# Side-chain edits in a minibinder against a lipoprotein

The target was a lipoprotein, or possibly one domain of it: MLPNKICPRLFFALALLGAALPAPASAQTLKSGEVAVLASYYEIRGSDCLPLRAPRVTITQPPRLGKANIMQTRGQTTGSGRCAYKAVPISQVVYQADRPGDDVLAWEVKYQDKALGTRRYSATVGVTPAP

The starting minibinder was: SPETERELYRLGRELRALVRANQDELLPEQREEIGALPATAYLNIEAGAPEETLRVWVQILRSAKARFQSAIAAVKAARARR

Predicted starting complex, target first:
Amino acid sequence: MLPNKICPRLFFALALLGAALPAPASAQTLKSGEVAVLASYYEIRGSDCLPLRAPRVTITQPPRLGKANIMQTRGQTTGSGRCAYKAVPISQVVYQADRPGDDVLAWEVKYQDKALGTRRYSATVGVTPAP
Amino acid sequence: SPETERELYRLGRELRALVRANQDELLPEQREEIGALPATAYLNIEAGAPEETLRVWVQILRSAKARFQSAIAAVKAARARR
Repeated sequence: MLPNKICPRLFFALALLGAALPAPASAQTLKSGEVAVLASYYEIRGSDCLPLRAPRVTITQPPRLGKANIMQTRGQTTGSGRCAYKAVPISQVVYQADRPGDDVLAWEVKYQDKALGTRRYSATVGVTPAP
Repeated sequence: SPETERELYRLGRELRALVRANQDELLPEQREEIGALPATAYLNIEAGAPEETLRVWVQILRSAKARFQSAIAAVKAARARR
């Protein structure tokens, strides 16, 4: 999964941009019955690379054509810096596509670091029929 | 279960082989995503994750394989039309 990217491009870049800005959005296409990780989040203390508990993720707008769950698991940090490739707790947004059509969901991520605070995200998922 | 773990290892190998065979058809971020999914699944095996979690990872890896196969096919089809 995008632990090495939490997805650094999608979520780190969006987090850096997202202080007062509209919620970032992503788009994905799945077939009915498919399951995907839409996002993964972790928190690490940069001064000593200490893994912290995963940020709290809450679904704020559930999908209509599938199911979304937050899965607590382990993953790896991303990037090339001092804290790269460390095992950390992660929170993952997992989506299971059920019915065809265009779906939308939203969630928020509450970081322990006060400078990051609460970040809001959304995703659209185009669901096509299974083959 | 040992069956589920074997399936995860097999899917991980298949995903990594897919990247190796199709590097030119994948964006760098797609290649990185494919590599990260098996690694995360393996960490969950090593951590003793419950069977329910491992079965979700089987579905995640199967779905990822299907998506990347389709993305690769689309790139190849687009190149053939040039």

All structures and outcomes described here were predicted, and none rests on a binding measurement.

## Helices 2 and 3 at the target's strands

The first variant changed binder leucine 37 to lysine. Leu37, in helix 2, had no consistent contact with the target. Predicted affinity fell sharply. The lysine made no such contact either, so the interface offered no explanation; a charge here may have disturbed the binder's own hydrophobic packing.

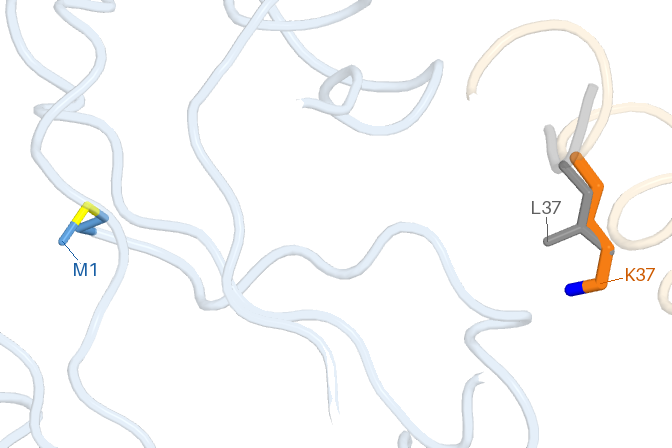
Leucine 37 to lysine, with the old side chain gray, the new one orange and target Met1 blue. In every panel, a dashed line is a polar contact in that particular model; a bond that most other predictions lack is treated as absent in the text.

Again from the starting design, leucine 37 to valine was paired with serine 63 to histidine. Ser63, in helix 3, lay against target Glu34 and Val35 and hydrogen-bonded to the Val35 backbone. The pair was predicted to be severely deleterious. The binder could no longer be placed reliably on the target. Histidine may have been too bulky for so close an approach, although the valine could also have been responsible.

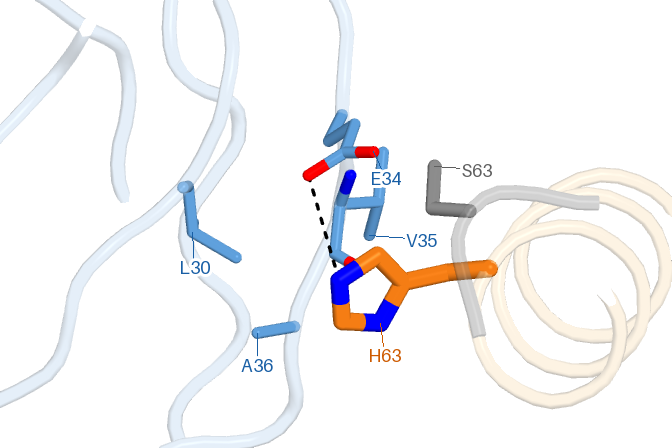
Serine 63 to histidine, with target Leu30, Glu34, Val35 and Ala36.

Arginine 67 to alanine shortened a binder side chain that had rested on target Leu30. This variant was expected to be a weaker binder. Ala67 only grazed target Glu34, and the binder moved, suggesting that arginine's long aliphatic stem had helped to seat helix 3.

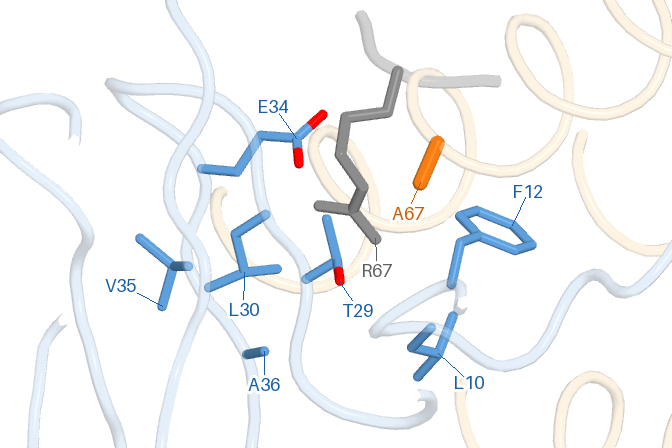
Arginine 67 to alanine, with target residues including Thr29, Leu30 and Glu34.

Glutamate 33 to arginine came with asparagine 44 to leucine, both in helix 2. Glu33 had no regular partner, whereas Asn44 hydrogen-bonded to target Thr73. The modelled interface deteriorated. Arg33 remained unengaged, and Leu44 touched Thr73 without the bond. As the binder resettled, its Trp57 moved from target Met71 to Val37, and its Arg67 bonded to target Gln28. Losing polarity at position 44 was a plausible cause, though neither edit was tested alone.

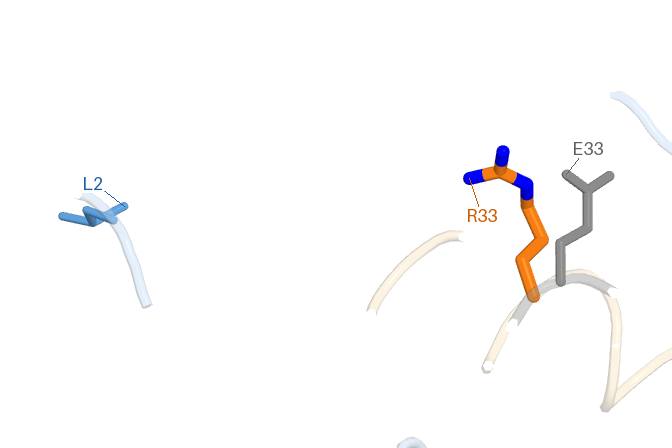
Glutamate 33 to arginine, with target Leu2.

## Target Lys31, Glu34 and the Met71 patch

Serine 70 to arginine replaced a helix 3 residue that just brushed target Lys31. Predicted affinity rose substantially, and this variant replaced the starting design as the parent, the basis for further edits and comparisons. The binder adjusted its position, with Arg70 lying along Lys31 and forming a salt bridge to target Glu34. The bridge and added packing apparently outweighed the repulsion between neighbouring positive charges.

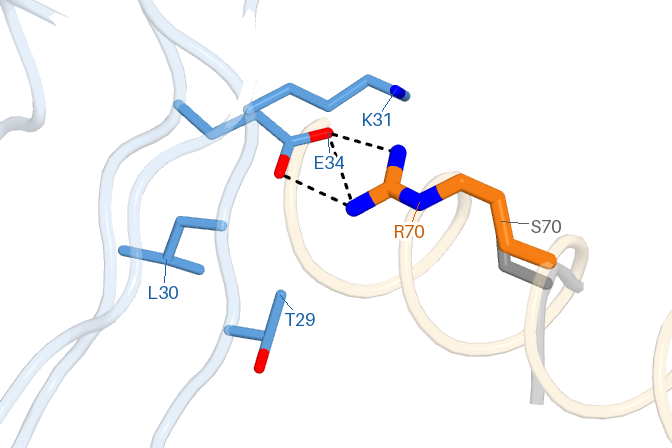
Serine 70 to arginine, with target Thr29, Leu30, Lys31 and Glu34.

The next variant combined alanine 39 to glutamate with tryptophan 57 to leucine. Ala39 had no persistent contact, while Trp57 leaned on target Met71 and Gln92. Together the edits were predicted to be neutral, and neither was kept. Glu39 reached target Gln76, and Leu57 retained Met71 but lost Gln92. Either the large ring was dispensable or the two edits offset each other.

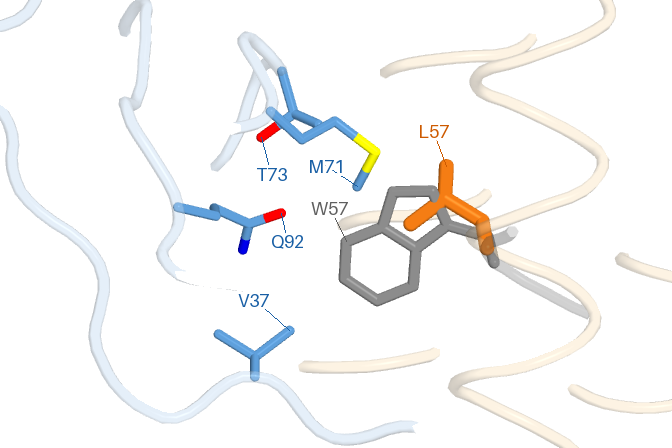
Tryptophan 57 to leucine, with target Val37, Met71, Thr73 and Gln92.

Glutamate 29 to isoleucine accompanied arginine 70 to lysine. Glu29 had skimmed target Pro8, and Arg70 had engaged target Lys31 and Glu34. Predicted affinity fell steeply. Neither new residue held a contact. Positive charge alone thus seemed insufficient at position 70, where arginine's longer reach and forked guanidinium group probably mattered.

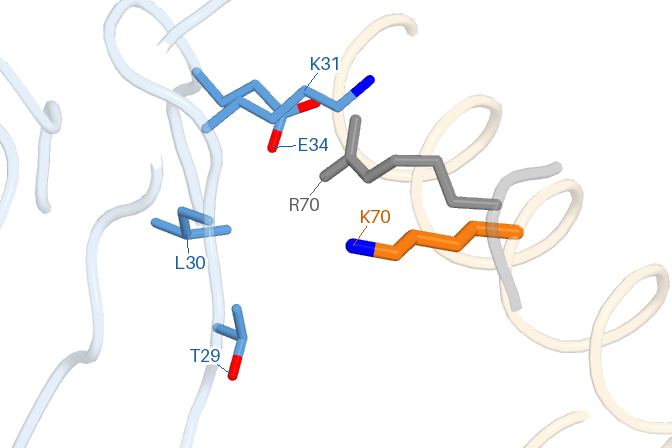
Arginine 70 to lysine, with target Thr29, Leu30, Lys31 and Glu34.

Glutamate 32 to leucine was tried with valine 56 to tryptophan. Glu32 had no stable partner, and Val56 touched target Met71. The combination was predicted to be harmful. Leu32 stayed free, while Trp56 spread across target Val35, Met71 and Val94, and binder Asn44 transferred its packing from target Thr73 to Arg74. The broader contact did not explain the decline; crowding by the indole or an exposed leucine might have.

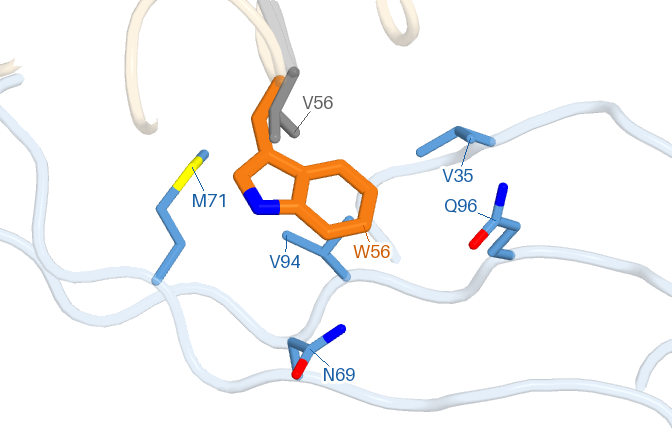
Valine 56 to tryptophan, with target residues including Val35, Met71 and Val94.

Alanine 47 to glutamate and arginine 70 to aspartate put acids where the binder had met target Arg74 and the Lys31–Glu34 pair, respectively. The modelled interface deteriorated badly. Yet both made salt bridges, Glu47 to Arg74 and Asp70 to Lys31. The Glu34 bridge and the packing along Lys31 were gone, as was binder Asn44's contact with target Thr73. As with lysine, removing Arg70 looked the likelier cost.

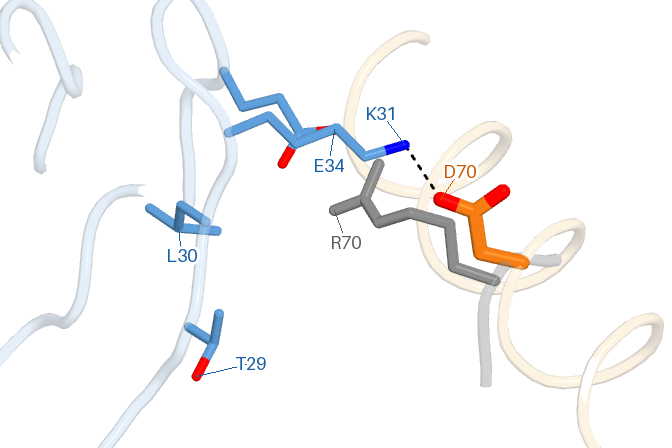
Arginine 70 to aspartate, with target Thr29, Leu30, Lys31 and Glu34.

## Target Val35 and Val37

Still on the Arg70 parent, glutamate 29 to arginine was combined with isoleucine 60 to serine. Glu29 had only its glancing contact with target Pro8, but Ile60 covered target Val35 and Val37. The result was expected to be a much weaker binder. Arg29 found no partner, and Ser60 scarcely reached the valines. A small polar side chain probably left this hydrophobic surface poorly filled.

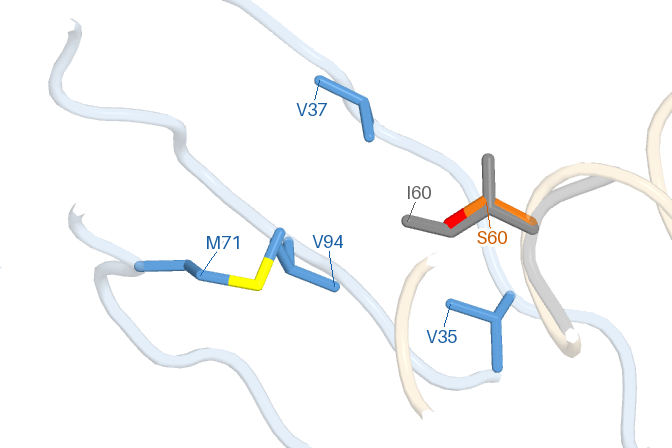
Isoleucine 60 to serine, with target Val35, Val37, Met71 and Val94.

Another variant joined asparagine 44 to serine with isoleucine 60 to alanine. In the parent, Asn44 touched target Thr73 and bonded to the Arg74 backbone, while Ile60 sat on the two valines. Predicted affinity again fell a long way. Ser44 hydrogen-bonded to Thr73, and Ala60 hardly met either valine, although binder Trp57 picked up Val37. Both variants carried a second edit, but together they suggested that position 60 needed bulk as well as hydrophobicity.

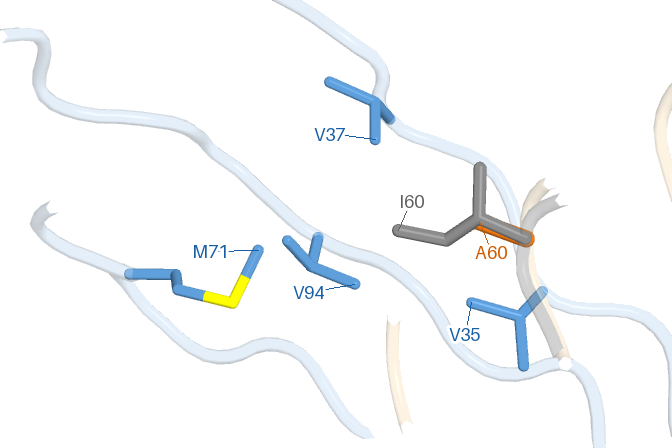
Isoleucine 60 to alanine, with target Val35, Val37, Met71 and Val94.

## The target surface from Met71 to Gly79

Threonine 40 to glutamine was paired with asparagine 44 to threonine. Thr40 had lightly contacted target Arg74, Gly75, Ile90 and Gln92, and Asn44 had held target Thr73 and Arg74. Predicted affinity was essentially unchanged, so the parent stood. Gln40 gained a hydrogen bond to Gln92, while Thr44 kept only marginal contact with Thr73 and Arg74. One bond may simply have compensated for the other.

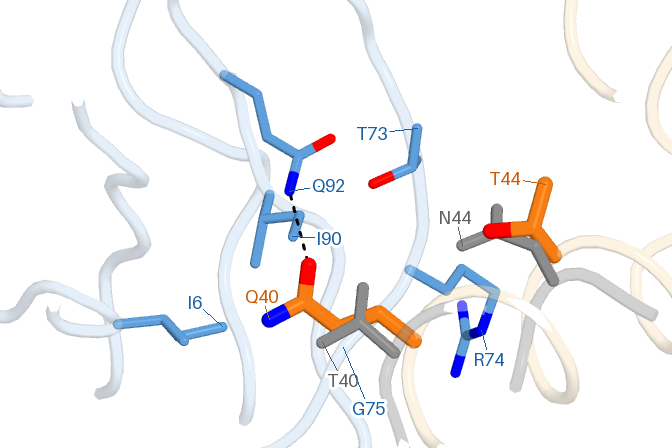
Threonine 40 to glutamine and asparagine 44 to threonine, with target residues including Thr73, Arg74 and Gln92.

Alanine 36 to glutamine was then combined with tryptophan 57 to leucine. Ala36 had been unengaged, and Trp57 lay against target Met71 and Gln92. The modelled interface improved, and both edits passed into the parent. Gln36 brushed target Gln76, Thr77 and Thr78, while Leu57 kept Met71. Elsewhere, binder Leu43 gained target Ala87, binder Ile60 gained target Val94, and binder Asn44 moved its packing from target Thr73 to Arg74. The helices may have settled more snugly. Since Leu57 had also appeared in a neutral pair, Gln36 probably contributed, but its effect was not isolated.

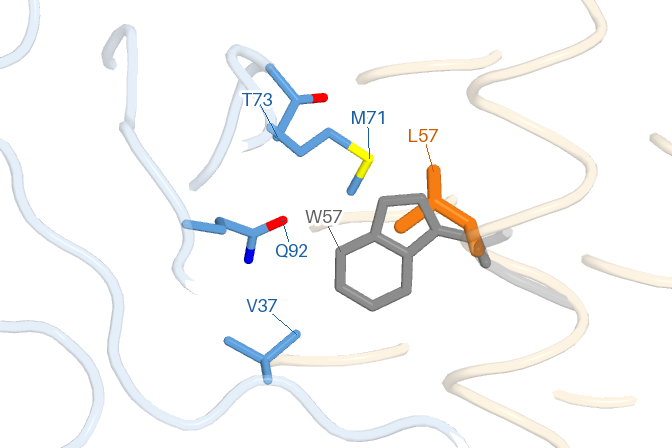
Tryptophan 57 to leucine, with target Val37, Met71, Thr73 and Gln92.

Proline 38 to isoleucine came with asparagine 44 to serine. Pro38 had no lasting target contact, whereas Asn44 rested on target Arg74 and bonded to its backbone. The pair was predicted to be beneficial and gave the new parent. Ile38 stayed out of the interface, and Ser44 hydrogen-bonded to target Thr73. Binder Glu32 now bonded to target Tyr85 and the Gly79 backbone, and binder Gln36 settled against target Gln76. Because proline disrupts helical hydrogen bonding, its removal may have regularized helix 2, though the smaller serine could also have eased the fit.

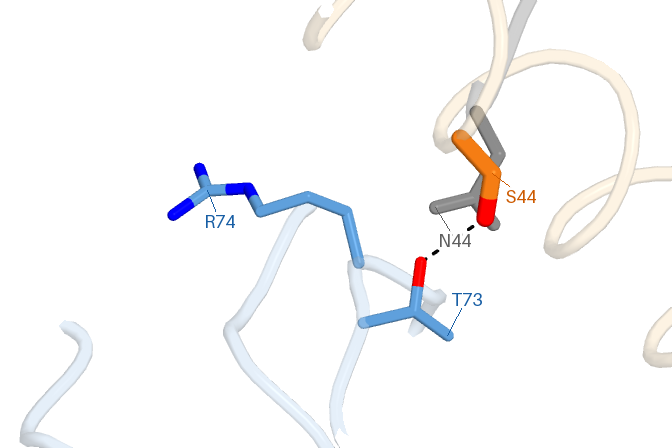
Asparagine 44 to serine, with target Thr73 and Arg74.

Glutamate 29 to glutamine accompanied leucine 43 to valine. Glu29 by now had no consistent partner, and Leu43 spanned target Arg74, Gly75 and Ala87. These edits were predicted to be harmless but brought no gain and were dropped. Gln29 remained free, and the shorter Val43 lost only Ala87. Binder Ser44 added a bond to the Arg74 backbone, while binder Glu32 lost its hydrogen bonds and Gln36 its packing against target Gln76. The lost contacts were apparently minor or compensated.

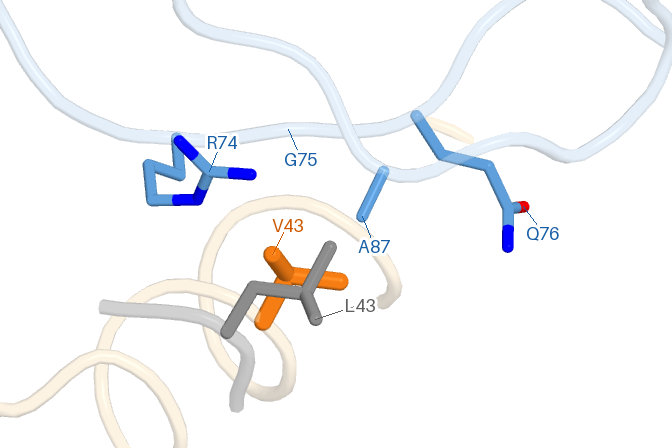
Leucine 43 to valine, with target Arg74, Gly75, Gln76 and Ala87.

Glutamate 32 to alanine, on its own, removed the binder side chain that bonded to target Tyr85 and the Gly79 backbone. Predicted affinity held about level, and the parent kept its glutamate. Ala32 made no regular contact; binder Leu43 gained packing against target Gln76 as binder Gln36 lost it. Hydrogen bonds at an interface's rim compete with water, which may explain why these counted for little.

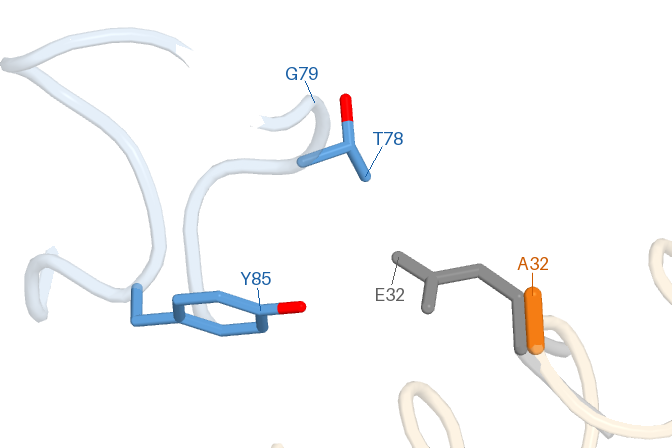
Glutamate 32 to alanine, with target Thr78, Gly79 and Tyr85.

## The interface as a whole

The best design carried alanine 36 to glutamine, proline 38 to isoleucine, asparagine 44 to serine, tryptophan 57 to leucine and serine 70 to arginine. Its interface was modelled with confidence, and it was expected to be a much stronger binder than the starting design.

Its sequence was: SPETERELYRLGRELRALVRANQDELLPEQREEIGQLIATAYLSIEAGAPEETLRVLVQILRSAKARFQRAIAAVKAARARR

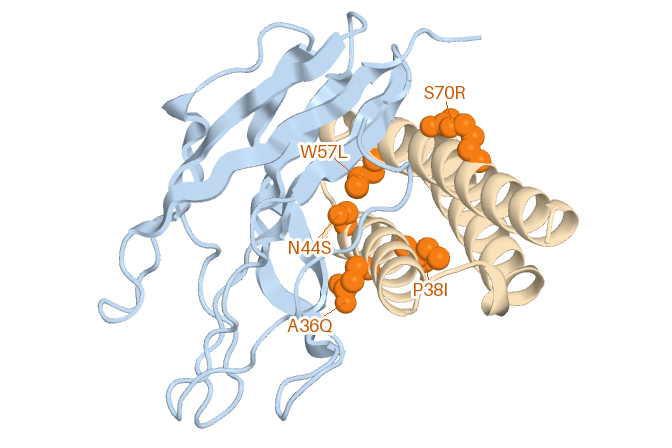
The final complex, with the target pale blue, the binder pale orange and side chains that differ from the start as orange spheres.

On binder helix 3, the predictions favored arginine at position 70, reaching past target Lys31 to Glu34, and a long side chain such as arginine at 67 against target Leu30. They also favored a substantial hydrophobic residue such as isoleucine at 60, over target Val35, Val37 and Val94. Valine at 56 and leucine at 57 sufficed against target Met71, and a small serine at 63 suited the target backbone at Val35.

On helix 2, they favored a small polar residue at 44 beside target Thr73, leucine or valine at 43 over target Gly75, and glutamine at 36 and isoleucine at 38, although all this evidence came from paired edits. The hydrogen bonds of binder Glu32 appeared optional.

The clearest things to avoid were lysine at 37 and alanine at 67. Paired edits also argued against lysine or aspartate at 70, small residues at 60, tryptophan at 56, histidine at 63 and leucine at 44. New salt bridges did not rescue predicted affinity once Arg70 was lost.